This patch of HigA, the Rhizobium antitoxin that partners the toxin HigB, asks a binder to solve two problems at once. Its helices present exposed aromatic rings among acidic side chains, with an occasional arginine between them, while the neighbouring loop is mostly small and greasy, rich in proline, alanine and valine. A binder has to cover the greasy parts without burying charges that have no partner. The binder here is a nanobody, and the target sequence may be only one domain of the protein. Every structure and every outcome on this page comes from computation; nothing has been tested at the bench.

Target, HigA: MFASDTSQELQNENEYRAALAEIRPYFEGEPDEGSDEAARFRMLFILIENYEAEHYPAVPAKATKTR

Starting nanobody: QVQLQESGGGLVQAGGSLRLSCAASGNIVSRYAIGWYRQAPGKEREFVAGIKGGEIKYADSVKGRFTISRDNAKNTVYLQMNSLKPEDTAVYYCAAGLTFYEWLYWGQGTQVTVSS

Computed backbone of the complex, before any changes:
């Protein structure tokens, strides 16, 4: 079991969804440059992109009509 | 809340060109993923093209014919559609999301009709 050394990766869909929920306010309100919030936004962005590159298709799937 | 407004749709002959615009409220085009989907009658809404940061994606059916671009100063994303085919006939929707896989906001759509 590999712990702590993988803390810089999202491990499952629940963590991915939590990261999406946490990052959303940063899209709606720009953090001050150089702040702890700006650093956290950048980290979340990287974590999310890495998870998607490993677990999602390169081209997005069709969207359903339910949005 | 983010509002998206598509424009540039219309009727065009096969082989022609159209440019769609997606204008967004606020300064969001540079932060959000922006994408174009389309829906033909009786079909599911399908991905066409998207842009997020410096990354661009296209559906295979439109590669080489469609070009997505953005103008951050105008908070607008464009879809240049060349060599149009009747199969491209659809309502085109602009979407904004956190990623290419998490879409939050959708425009009302603009009709593109390609006659033979």
């Amino acid at each position: 079991m590999f712990a702590s050394d993988t803390s810089q990766e999202l491990q499952n869909e629940n963590e991915y969804r939590a990261a999406l929920a946490e990052i959303r306010p940063y899209f709606e309100g720009e953090p001050d440059e150089g702040s702890d919030e700006a650093a956290r936004f950048r980290m979340l962005f990287i974590l999310i992109e890495n998870y998607e590159a490993e677990h999602y298709p390169a081209v997005p799937a069709k969207a359903t009509k339910t949005r | 809340q983010v509002q998206l407004q598509e424009s540039g749709g219309g009727l065009v002959q096969a082989g022609g060109s159209l440019r769609l615009s997606c204008a967004a409220s606020g300064n969001i085009v540079s932060r959000y993923a922006i994408g174009w989907y389309r829906q033909a009658p009786g079909k599911e809404r399908e991905f066409v093209a998207g842009i997020k940061g410096g990354e661009i994606k296209y559906a295979d059916s439109v590669k080489g014919r469609f070009t997505i671009s953005r103008d951050n100063a105008k908070n607008t994303v464009y879809l240049q559609m060349n060599s149009l085919k009747p199969e491209d006939t659809a309502v085109y929707y602009c979407a904004a999301g956190l990623t290419f896989y998490e879409w939050l906001y959708w425009g009302q759509g603009t009709q593109v009709t390609v006659s033979s």

Numbering is sequential along each chain shown, so it differs from the usual antibody schemes. In the starting model, CDR1 sits over the target's Phe27, CDR2 faces Phe45, Glu49 and the loop at Ala58, and CDR3 runs along Leu20, Arg24, Glu52 and Tyr56. Framework residues Tyr37, Arg45, Phe47 and Trp106 cover the loop from Val59 to Ala63. Each round below modifies the reference, meaning the best design so far.

## Round 1: Ala59Leu

Ala59 lies at the end of CDR2, where it makes only a faint contact with the target's Val59. The replacement is a larger, greasier side chain. Ala59Leu, when placed in the reference, is predicted to leave binding about where it was, and the reference stays. In the model Leu59 has no lasting contact with the target, so the added bulk seems to find nothing to cover.

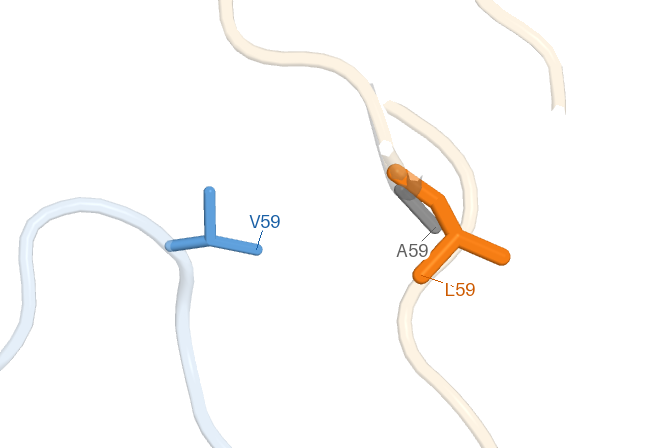
Ala59Leu beside the target's Val59, with the old side chain in gray, the new one in orange and the target residue in blue. In every panel, a dashed line is a polar contact in that particular model; some don't hold up in repeat predictions, and the text doesn't count them.

## Round 2: Ala59Gly

The same CDR2 position now goes the other way, from alanine to glycine, which has no side chain beyond a hydrogen. Ala59 still only grazes the target's Val59. It is through Ala59Gly that the binder is modified, and its predicted affinity for the target holds roughly steady. The reference is kept. Gly59 retains the same faint contact with Val59, which suggests that the methyl group of alanine contributes little here.

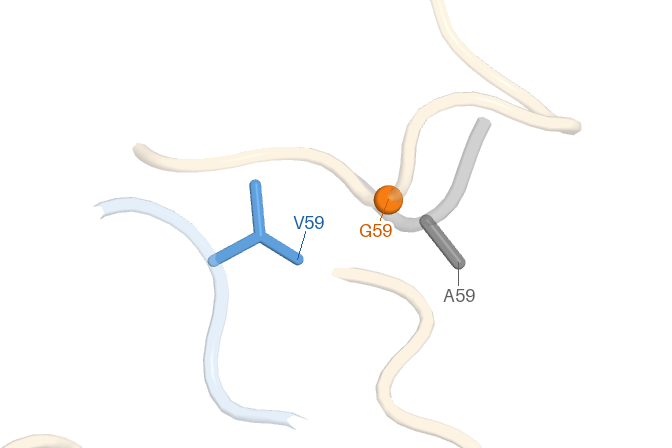
Ala59Gly at the edge of CDR2, facing the target's Val59.

## Round 3: Lys52Phe

Lys52, in CDR2, lies against the target's Phe45 and forms a salt bridge with its Glu49. The replacement gives up the positive charge for an aromatic ring. The modelled interaction between the target and the Lys52Phe variant benefits, and this design becomes the new reference. Phe52 now rests against both Phe27 and Phe45 of the target, with the salt bridge gone. The likely inference is a limited one: a positive charge at this position is not essential.

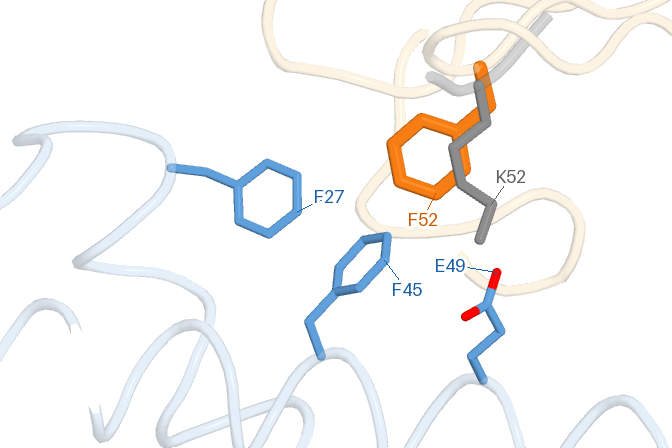
Lys52Phe in CDR2, with the target's Phe27, Phe45 and Glu49.

## Round 4: Glu102Arg

Glu102, in CDR3, forms a salt bridge with the target's Arg17 and lies against its Leu20. The replacement reverses the side chain's charge. Glu102Arg, when placed in the reference, is predicted to shift binding strongly in the unfavorable direction, so it is not carried forward. The model cannot place the variant with confidence, so its contacts remain unknown. A probable reason is that arginine sets a positive charge against the positive Arg17.

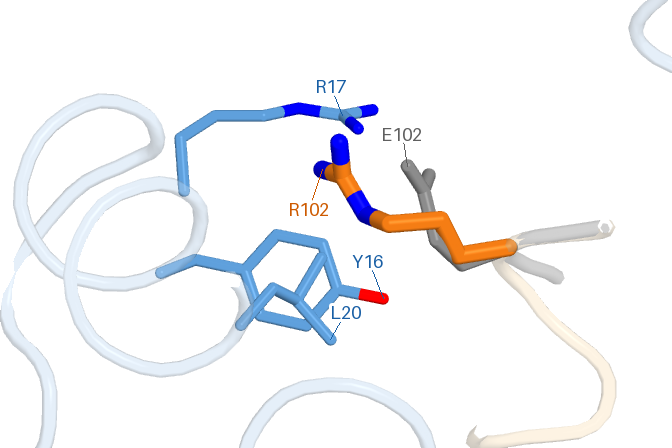
Glu102Arg laid onto the earlier design's pose, near the target's Tyr16, Arg17 and Leu20.

## Round 5: Tyr32Gln

Tyr32 belongs to CDR1 and lays its ring against the target's Phe27. Glutamine is polar and has no ring. It is through Tyr32Gln that the binder is modified, and its predicted affinity for the target falls sharply. The reference does not change. No reliable arrangement emerges for Gln32, but the loss of an aromatic partner for Phe27 is a plausible cause.

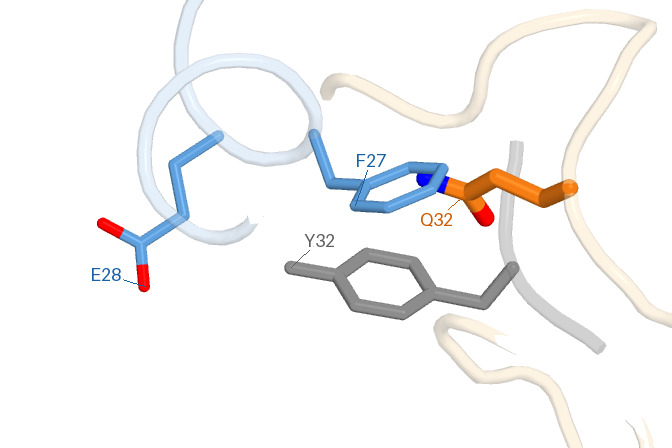
Tyr32Gln in CDR1, with the target's Phe27 and Glu28.

## Round 6: Lys57Glu, Glu102Gln, Leu104Arg and Tyr105Asn

Four replacements arrive together. In CDR2, Lys57 hydrogen-bonds to the backbone of the target's Ala58. In CDR3, Glu102 pairs with Arg17 and touches Leu20, Leu104 lies against Arg24, and Tyr105 hydrogen-bonds to Arg24. The modelled interaction between the target and this fourfold variant suffers badly, and the reference stays in place. None of the new residues has a trustworthy position. Leu104Arg does put a positive charge near the positive Arg24, which may contribute, but the round cannot divide the loss among its four changes.

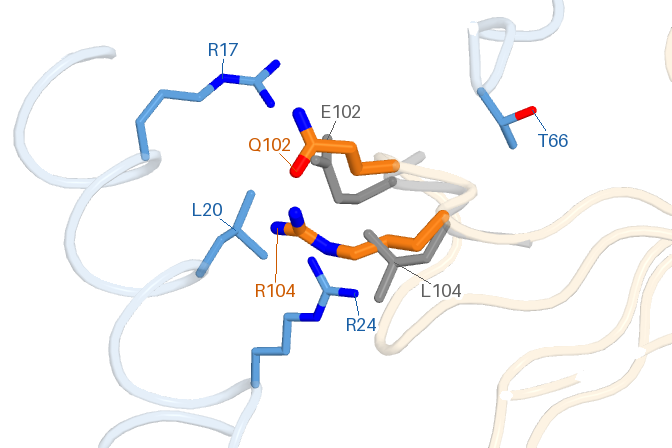
Glu102Gln and Leu104Arg laid onto the earlier design's pose, near the target's Arg17, Leu20, Arg24 and Thr66.

## Round 7: Phe100Glu

Phe100, in CDR3, makes just a light contact with the target's Pro60. Glutamate exchanges its greasy ring for a negative charge. Phe100Glu, when placed in the reference, is predicted to weaken binding severely, and the earlier design remains the reference. The variant's pose is too uncertain to read. So slight a contact with Pro60 does not account for a loss of this size, and the cause stays open.

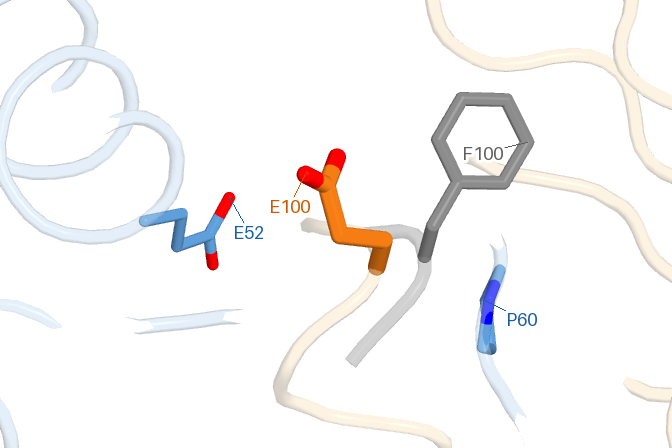
Phe100Glu laid onto the earlier design's pose, near the target's Glu52 and Pro60.

## Round 8: Arg31Met

Arg31, in CDR1, does several jobs: it hydrogen-bonds to the backbone of the target's Phe27, lies against that residue, and forms a salt bridge with Glu30. Methionine is also long, but uncharged. It is through Arg31Met that the binder is modified, and its predicted affinity for the target drops steeply. The replacement is set aside. Met31 cannot be placed reliably, yet it has no charge to offer Glu30, which probably explains at least part of the loss.

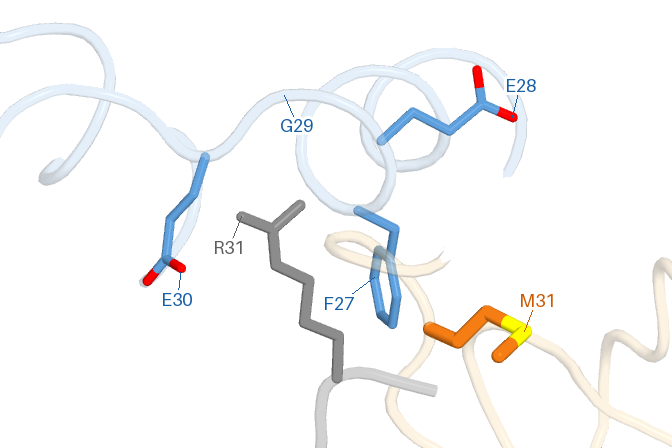
Arg31Met laid onto the earlier design's pose, near the target's Phe27, Glu28, Gly29 and Glu30.

## Round 9: Leu104Asp

Leu104, in CDR3, rests against the target's Arg24. Aspartate is smaller and negatively charged. The predicted interaction between the target and the Leu104Asp variant suffers, plainly though less drastically than in the round before, and the reference holds. Here the new contacts can be read: Asp104 forms a salt bridge with Arg24, while neighbouring Tyr105 loses its hydrogen bond to that same arginine. The new charge pair appears not to repay what is given up around it.

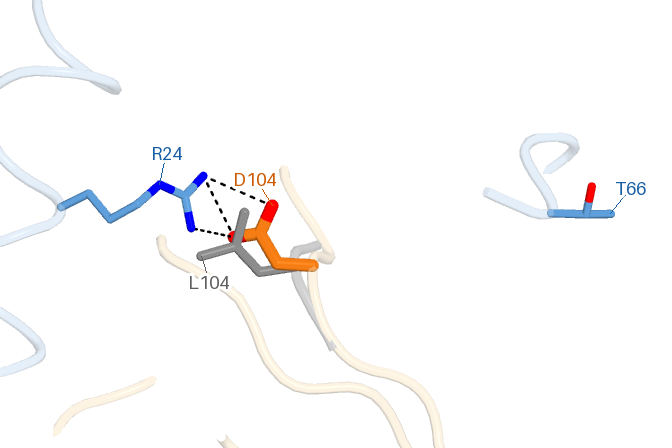
Leu104Asp in CDR3, with the target's Arg24 and Thr66.

## Round 10: Tyr58Leu, Phe100Tyr, Tyr101Met and Leu104Ala

One of these four replacements is in CDR2, where Tyr58 only skims the target's Val59. The others are in CDR3. Phe100 lightly touches Pro60, and Leu104 lies against Arg24. Tyr101 is far busier: it covers Glu52, Tyr56 and Pro60 and hydrogen-bonds to the backbone of Pro57 and Ala58. This combination, when placed in the reference, is predicted to be much worse for binding, and it is dropped. The model settles on no dependable pose. Methionine cannot supply the hydrogen bonds of Tyr101, a likely contributor, though the four effects remain tangled.

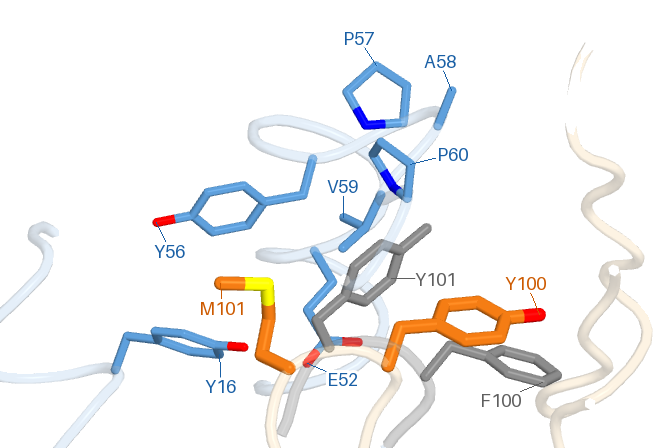
Tyr101Met and Phe100Tyr, with the target's Tyr16, Glu52, Tyr56, Pro57, Ala58, Val59 and Pro60.

## Round 11: Phe52Ile, Thr99Ala, Phe100Tyr and Leu104Glu

Phe52, in CDR2, covers the target's Phe27 and Phe45. In CDR3, Thr99 hydrogen-bonds to Glu52 and lies against it, Phe100 lightly meets Pro60, and Leu104 touches Arg24. It is through these four replacements that the binder is modified, and its predicted affinity for the target falls by a large margin. The reference is unchanged. The new side chains have no confident placement. Alanine cannot make the hydrogen bond of Thr99, which may matter, but nothing here isolates that change from the other three.

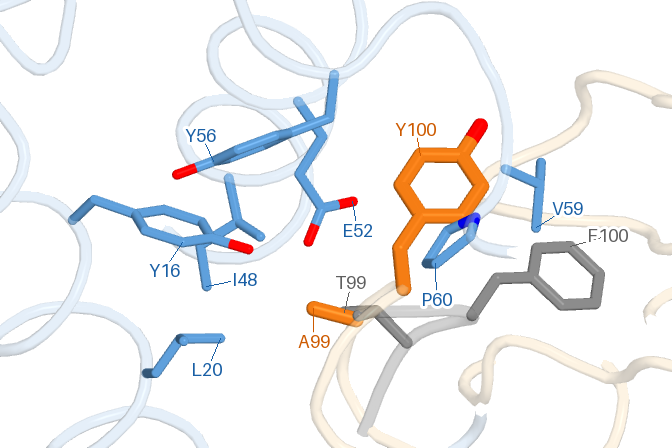
Thr99Ala and Phe100Tyr, with the target's Tyr16, Leu20, Ile48, Glu52, Tyr56, Val59 and Pro60.

## Round 12: Thr99Arg

Thr99 is examined alone this time. In the reference it hydrogen-bonds to the target's Glu52 and lies against it. Arginine is much larger and carries a positive charge. The modelled interaction between the target and the Thr99Arg variant suffers heavily, so the threonine stays. Where Arg99 would go is unclear. Since its charge is opposite to that of Glu52, size is the likelier problem: the space that holds threonine may not admit arginine.

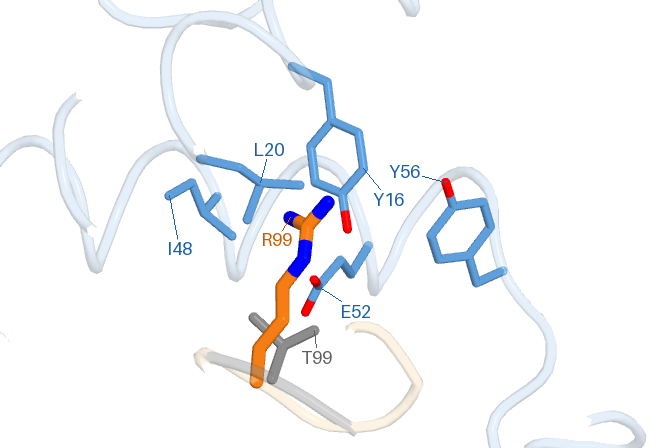
Thr99Arg laid onto the earlier design's pose, near the target's Tyr16, Leu20, Ile48, Glu52 and Tyr56.

## Round 13: Leu98Val, Phe100Ile, Leu104Ile and Tyr105Val

All four replacements fall in CDR3, and all bring in branched, greasy side chains. Leu98 covers the target's Leu20, Arg24 and Phe27; Phe100 brushes Pro60; Leu104 lies against Arg24; Tyr105 hydrogen-bonds to Arg24. This set, when placed in the reference, is predicted to shift binding far in the unfavorable direction, and the reference remains. No firm pose is available for the variant. Valine cannot replace the hydrogen bond of Tyr105, one possible factor among four.

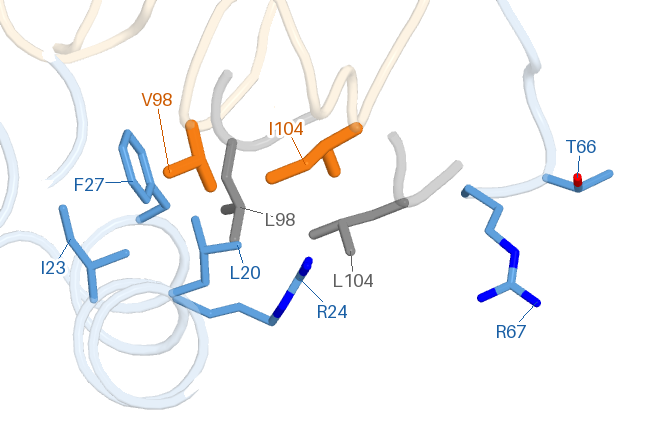
Leu98Val and Leu104Ile, with the target's Leu20, Ile23, Arg24, Phe27, Thr66 and Arg67.

## Round 14: Arg31Phe, Tyr32Phe, Leu104Ile and Tyr105Leu

Two replacements are in CDR1. Arg31 contacts Phe27 of the target, hydrogen-bonds to its backbone and pairs with Glu30, while Tyr32 lies against Phe27. The other two are in CDR3, where Leu104 touches Arg24 and Tyr105 hydrogen-bonds to it. It is through this set that the binder is modified, and its predicted affinity for the target falls greatly; the reference is retained.

This time the model shows many new contacts. Phe31 meets Glu30, Phe41 and Phe45; Phe32 meets Tyr26, Phe27 and Phe41; Ile104 and Leu105 both reach Phe27. Elsewhere, Ile28 touches Phe27, Phe52 touches Glu49, and Phe47 gains a backbone-to-backbone hydrogen bond with Ala61, while Lys57 loses its bond to the backbone of Ala58. Greasy contact apparently does not make up for the lost polar partners, although no single change can be blamed.

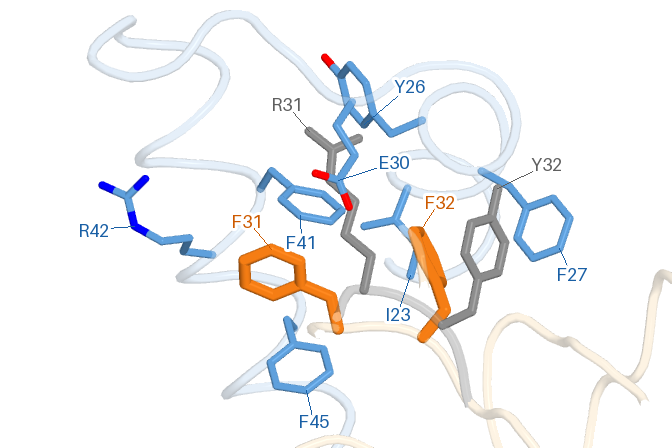
Arg31Phe and Tyr32Phe, with the old binder laid onto the new pose, near the target's Ile23, Tyr26, Phe27, Glu30, Phe41, Arg42 and Phe45.

## Round 15: Tyr32Ser

Tyr32 again starts with its ring against the target's Phe27. Serine is small and polar. The predicted interaction between the target and the Tyr32Ser variant suffers severely, and the tyrosine is kept. Ser32 has no confident position in the model. As with glutamine, the replacement removes the aromatic ring, and that is the probable reason.

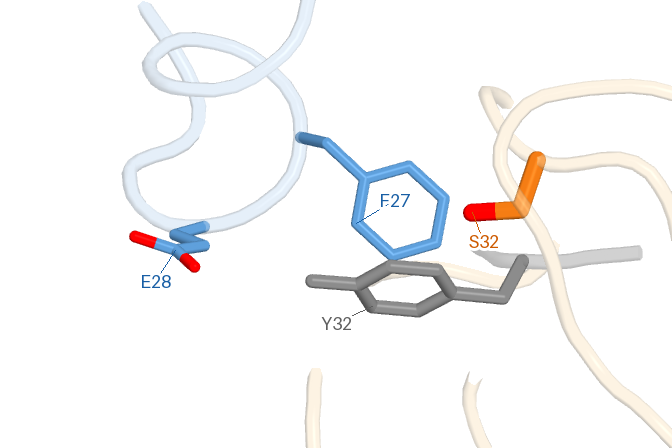
Tyr32Ser in CDR1, with the target's Phe27 and Glu28.

## Round 16: Phe52Ser

Phe52, which entered in round 3, lies over the target's Phe27 and Phe45. Serine removes the ring and most of the bulk. Phe52Ser, when placed in the reference, is predicted to leave binding roughly where it was, so the reference keeps its phenylalanine. Ser52 keeps only a faint contact with Phe45. The aromatic contacts at this position therefore seem to count for less than they appear to, which fits the cautious reading of round 3.

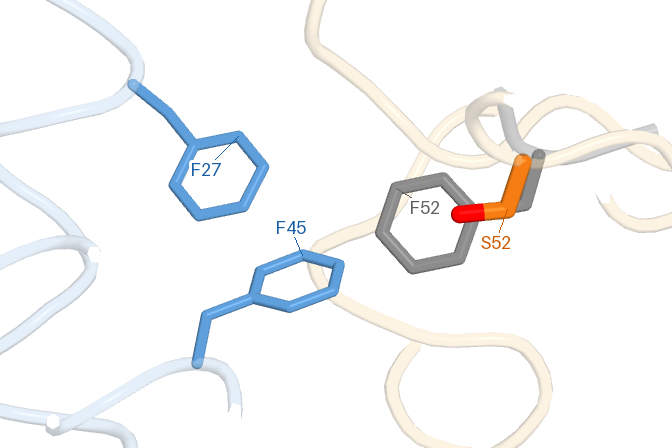
Phe52Ser in CDR2, with the target's Phe27 and Phe45.

## Round 17: Glu55Lys

Glu55, in CDR2, sits close to the target's Glu49, so two negative charges face each other. The replacement reverses the binder's charge. It is through Glu55Lys that the binder is modified, and its predicted affinity for the target rises. The variant becomes the new reference. Lys55 forms a salt bridge with Glu49, and turning a repulsion into an attraction is the natural explanation.

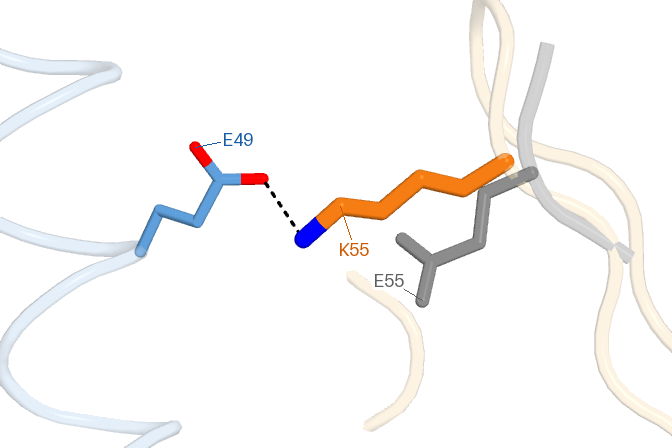
Glu55Lys in CDR2, facing the target's Glu49.

## Round 18: Ile28Thr, Tyr32Trp, Gly53Lys and Ala59Val

Two of these replacements are in CDR1: Ile28 has no lasting contact with the target, and Tyr32 lies against Phe27. Two are in CDR2: Gly53 also lacks a steady contact, and Ala59 barely meets Val59. The modelled interaction between the target and the combined variant benefits, and all four changes pass into the new reference.

Trp32 covers Phe27 and Glu28 and hydrogen-bonds to the backbone of Phe27. Lys53 lies against Phe45. Thr28 still touches nothing steadily, and Val59 keeps only the faint contact with the target's Val59. Arg31, itself unchanged, gains a hydrogen bond to the backbone of Tyr26 and a salt bridge with Glu30. The larger aromatic ring at position 32 is a reasonable candidate for part of the gain, but the round does not separate it from the others.

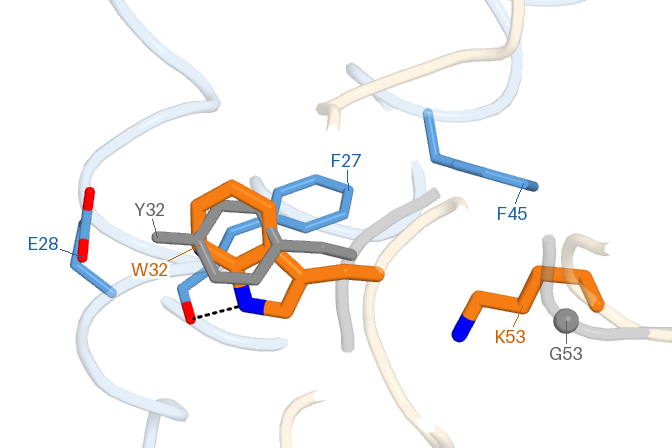
Tyr32Trp and Gly53Lys, with the target's Phe27, Glu28 and Phe45.

## Round 19: Gly97Ser

Gly97, at the start of CDR3, makes a marginal contact with the target's Phe27. Serine adds a small polar side chain. Gly97Ser, when placed in the reference, is predicted to be strongly unfavorable for binding, and the glycine is retained. The variant has no confident pose, and the contacts do not explain so large an effect. Position 97 may simply lack room for a side chain.

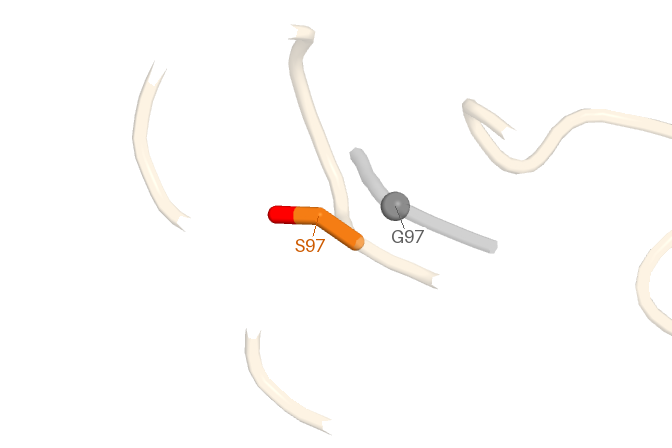
Gly97Ser at the start of CDR3, with no target residue close enough to be drawn.

## The final design

The best design overall is the one from round 18. It differs from the start by Ile28Thr, Tyr32Trp, Lys52Phe, Gly53Lys, Glu55Lys and Ala59Val, and is predicted to bind far better than the starting nanobody, through an interface the model places with confidence.

Final nanobody: QVQLQESGGGLVQAGGSLRLSCAASGNTVSRWAIGWYRQAPGKEREFVAGIFKGKIKYVDSVKGRFTISRDNAKNTVYLQMNSLKPEDTAVYYCAAGLTFYEWLYWGQGTQVTVSS

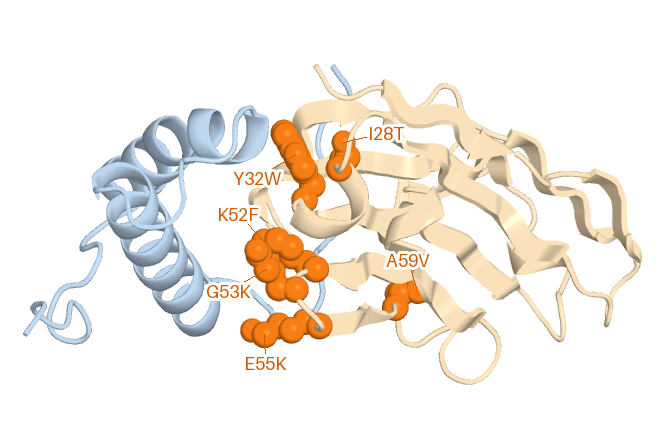
The whole final complex, with the target in pale blue, the binder in pale orange and the side chains that differ from the start as orange spheres.

## What this target wants from a binder

The predictions favor an aromatic residue at binder position 32, set against the target's Phe27. Both non-aromatic replacements tried alone there cost a great deal, and tryptophan appears in the best design, though its own share is unproven. Beside it, arginine at 31 suits Glu30 and the nearby backbone; methionine does not replace it.

In CDR2, position 55 wants a positive charge for the target's Glu49, and a negative one is best avoided. Position 52 is tolerant: phenylalanine is favored over lysine, yet serine does about as well as phenylalanine. Position 59 barely responds to a change of size.

CDR3 is the least forgiving part. The predictions favor a small threonine at 99 beside Glu52, a negative charge at 102 rather than a positive one, leucine rather than aspartate at 104, glycine at 97 and no negative charge at 100. Tyr101 and Tyr105 make hydrogen bonds that look worth keeping, as does the greasy cover from Leu98, but these three were changed only in company, so their individual weight is uncertain.

Overall, the predictions favor matching the target's acidic residues with positive charges, keeping an aromatic ring over Phe27, and leaving a well-fitted CDR3 alone. They also warn against judging a replacement by its contacts alone, since new ones can accompany a much weaker predicted binder.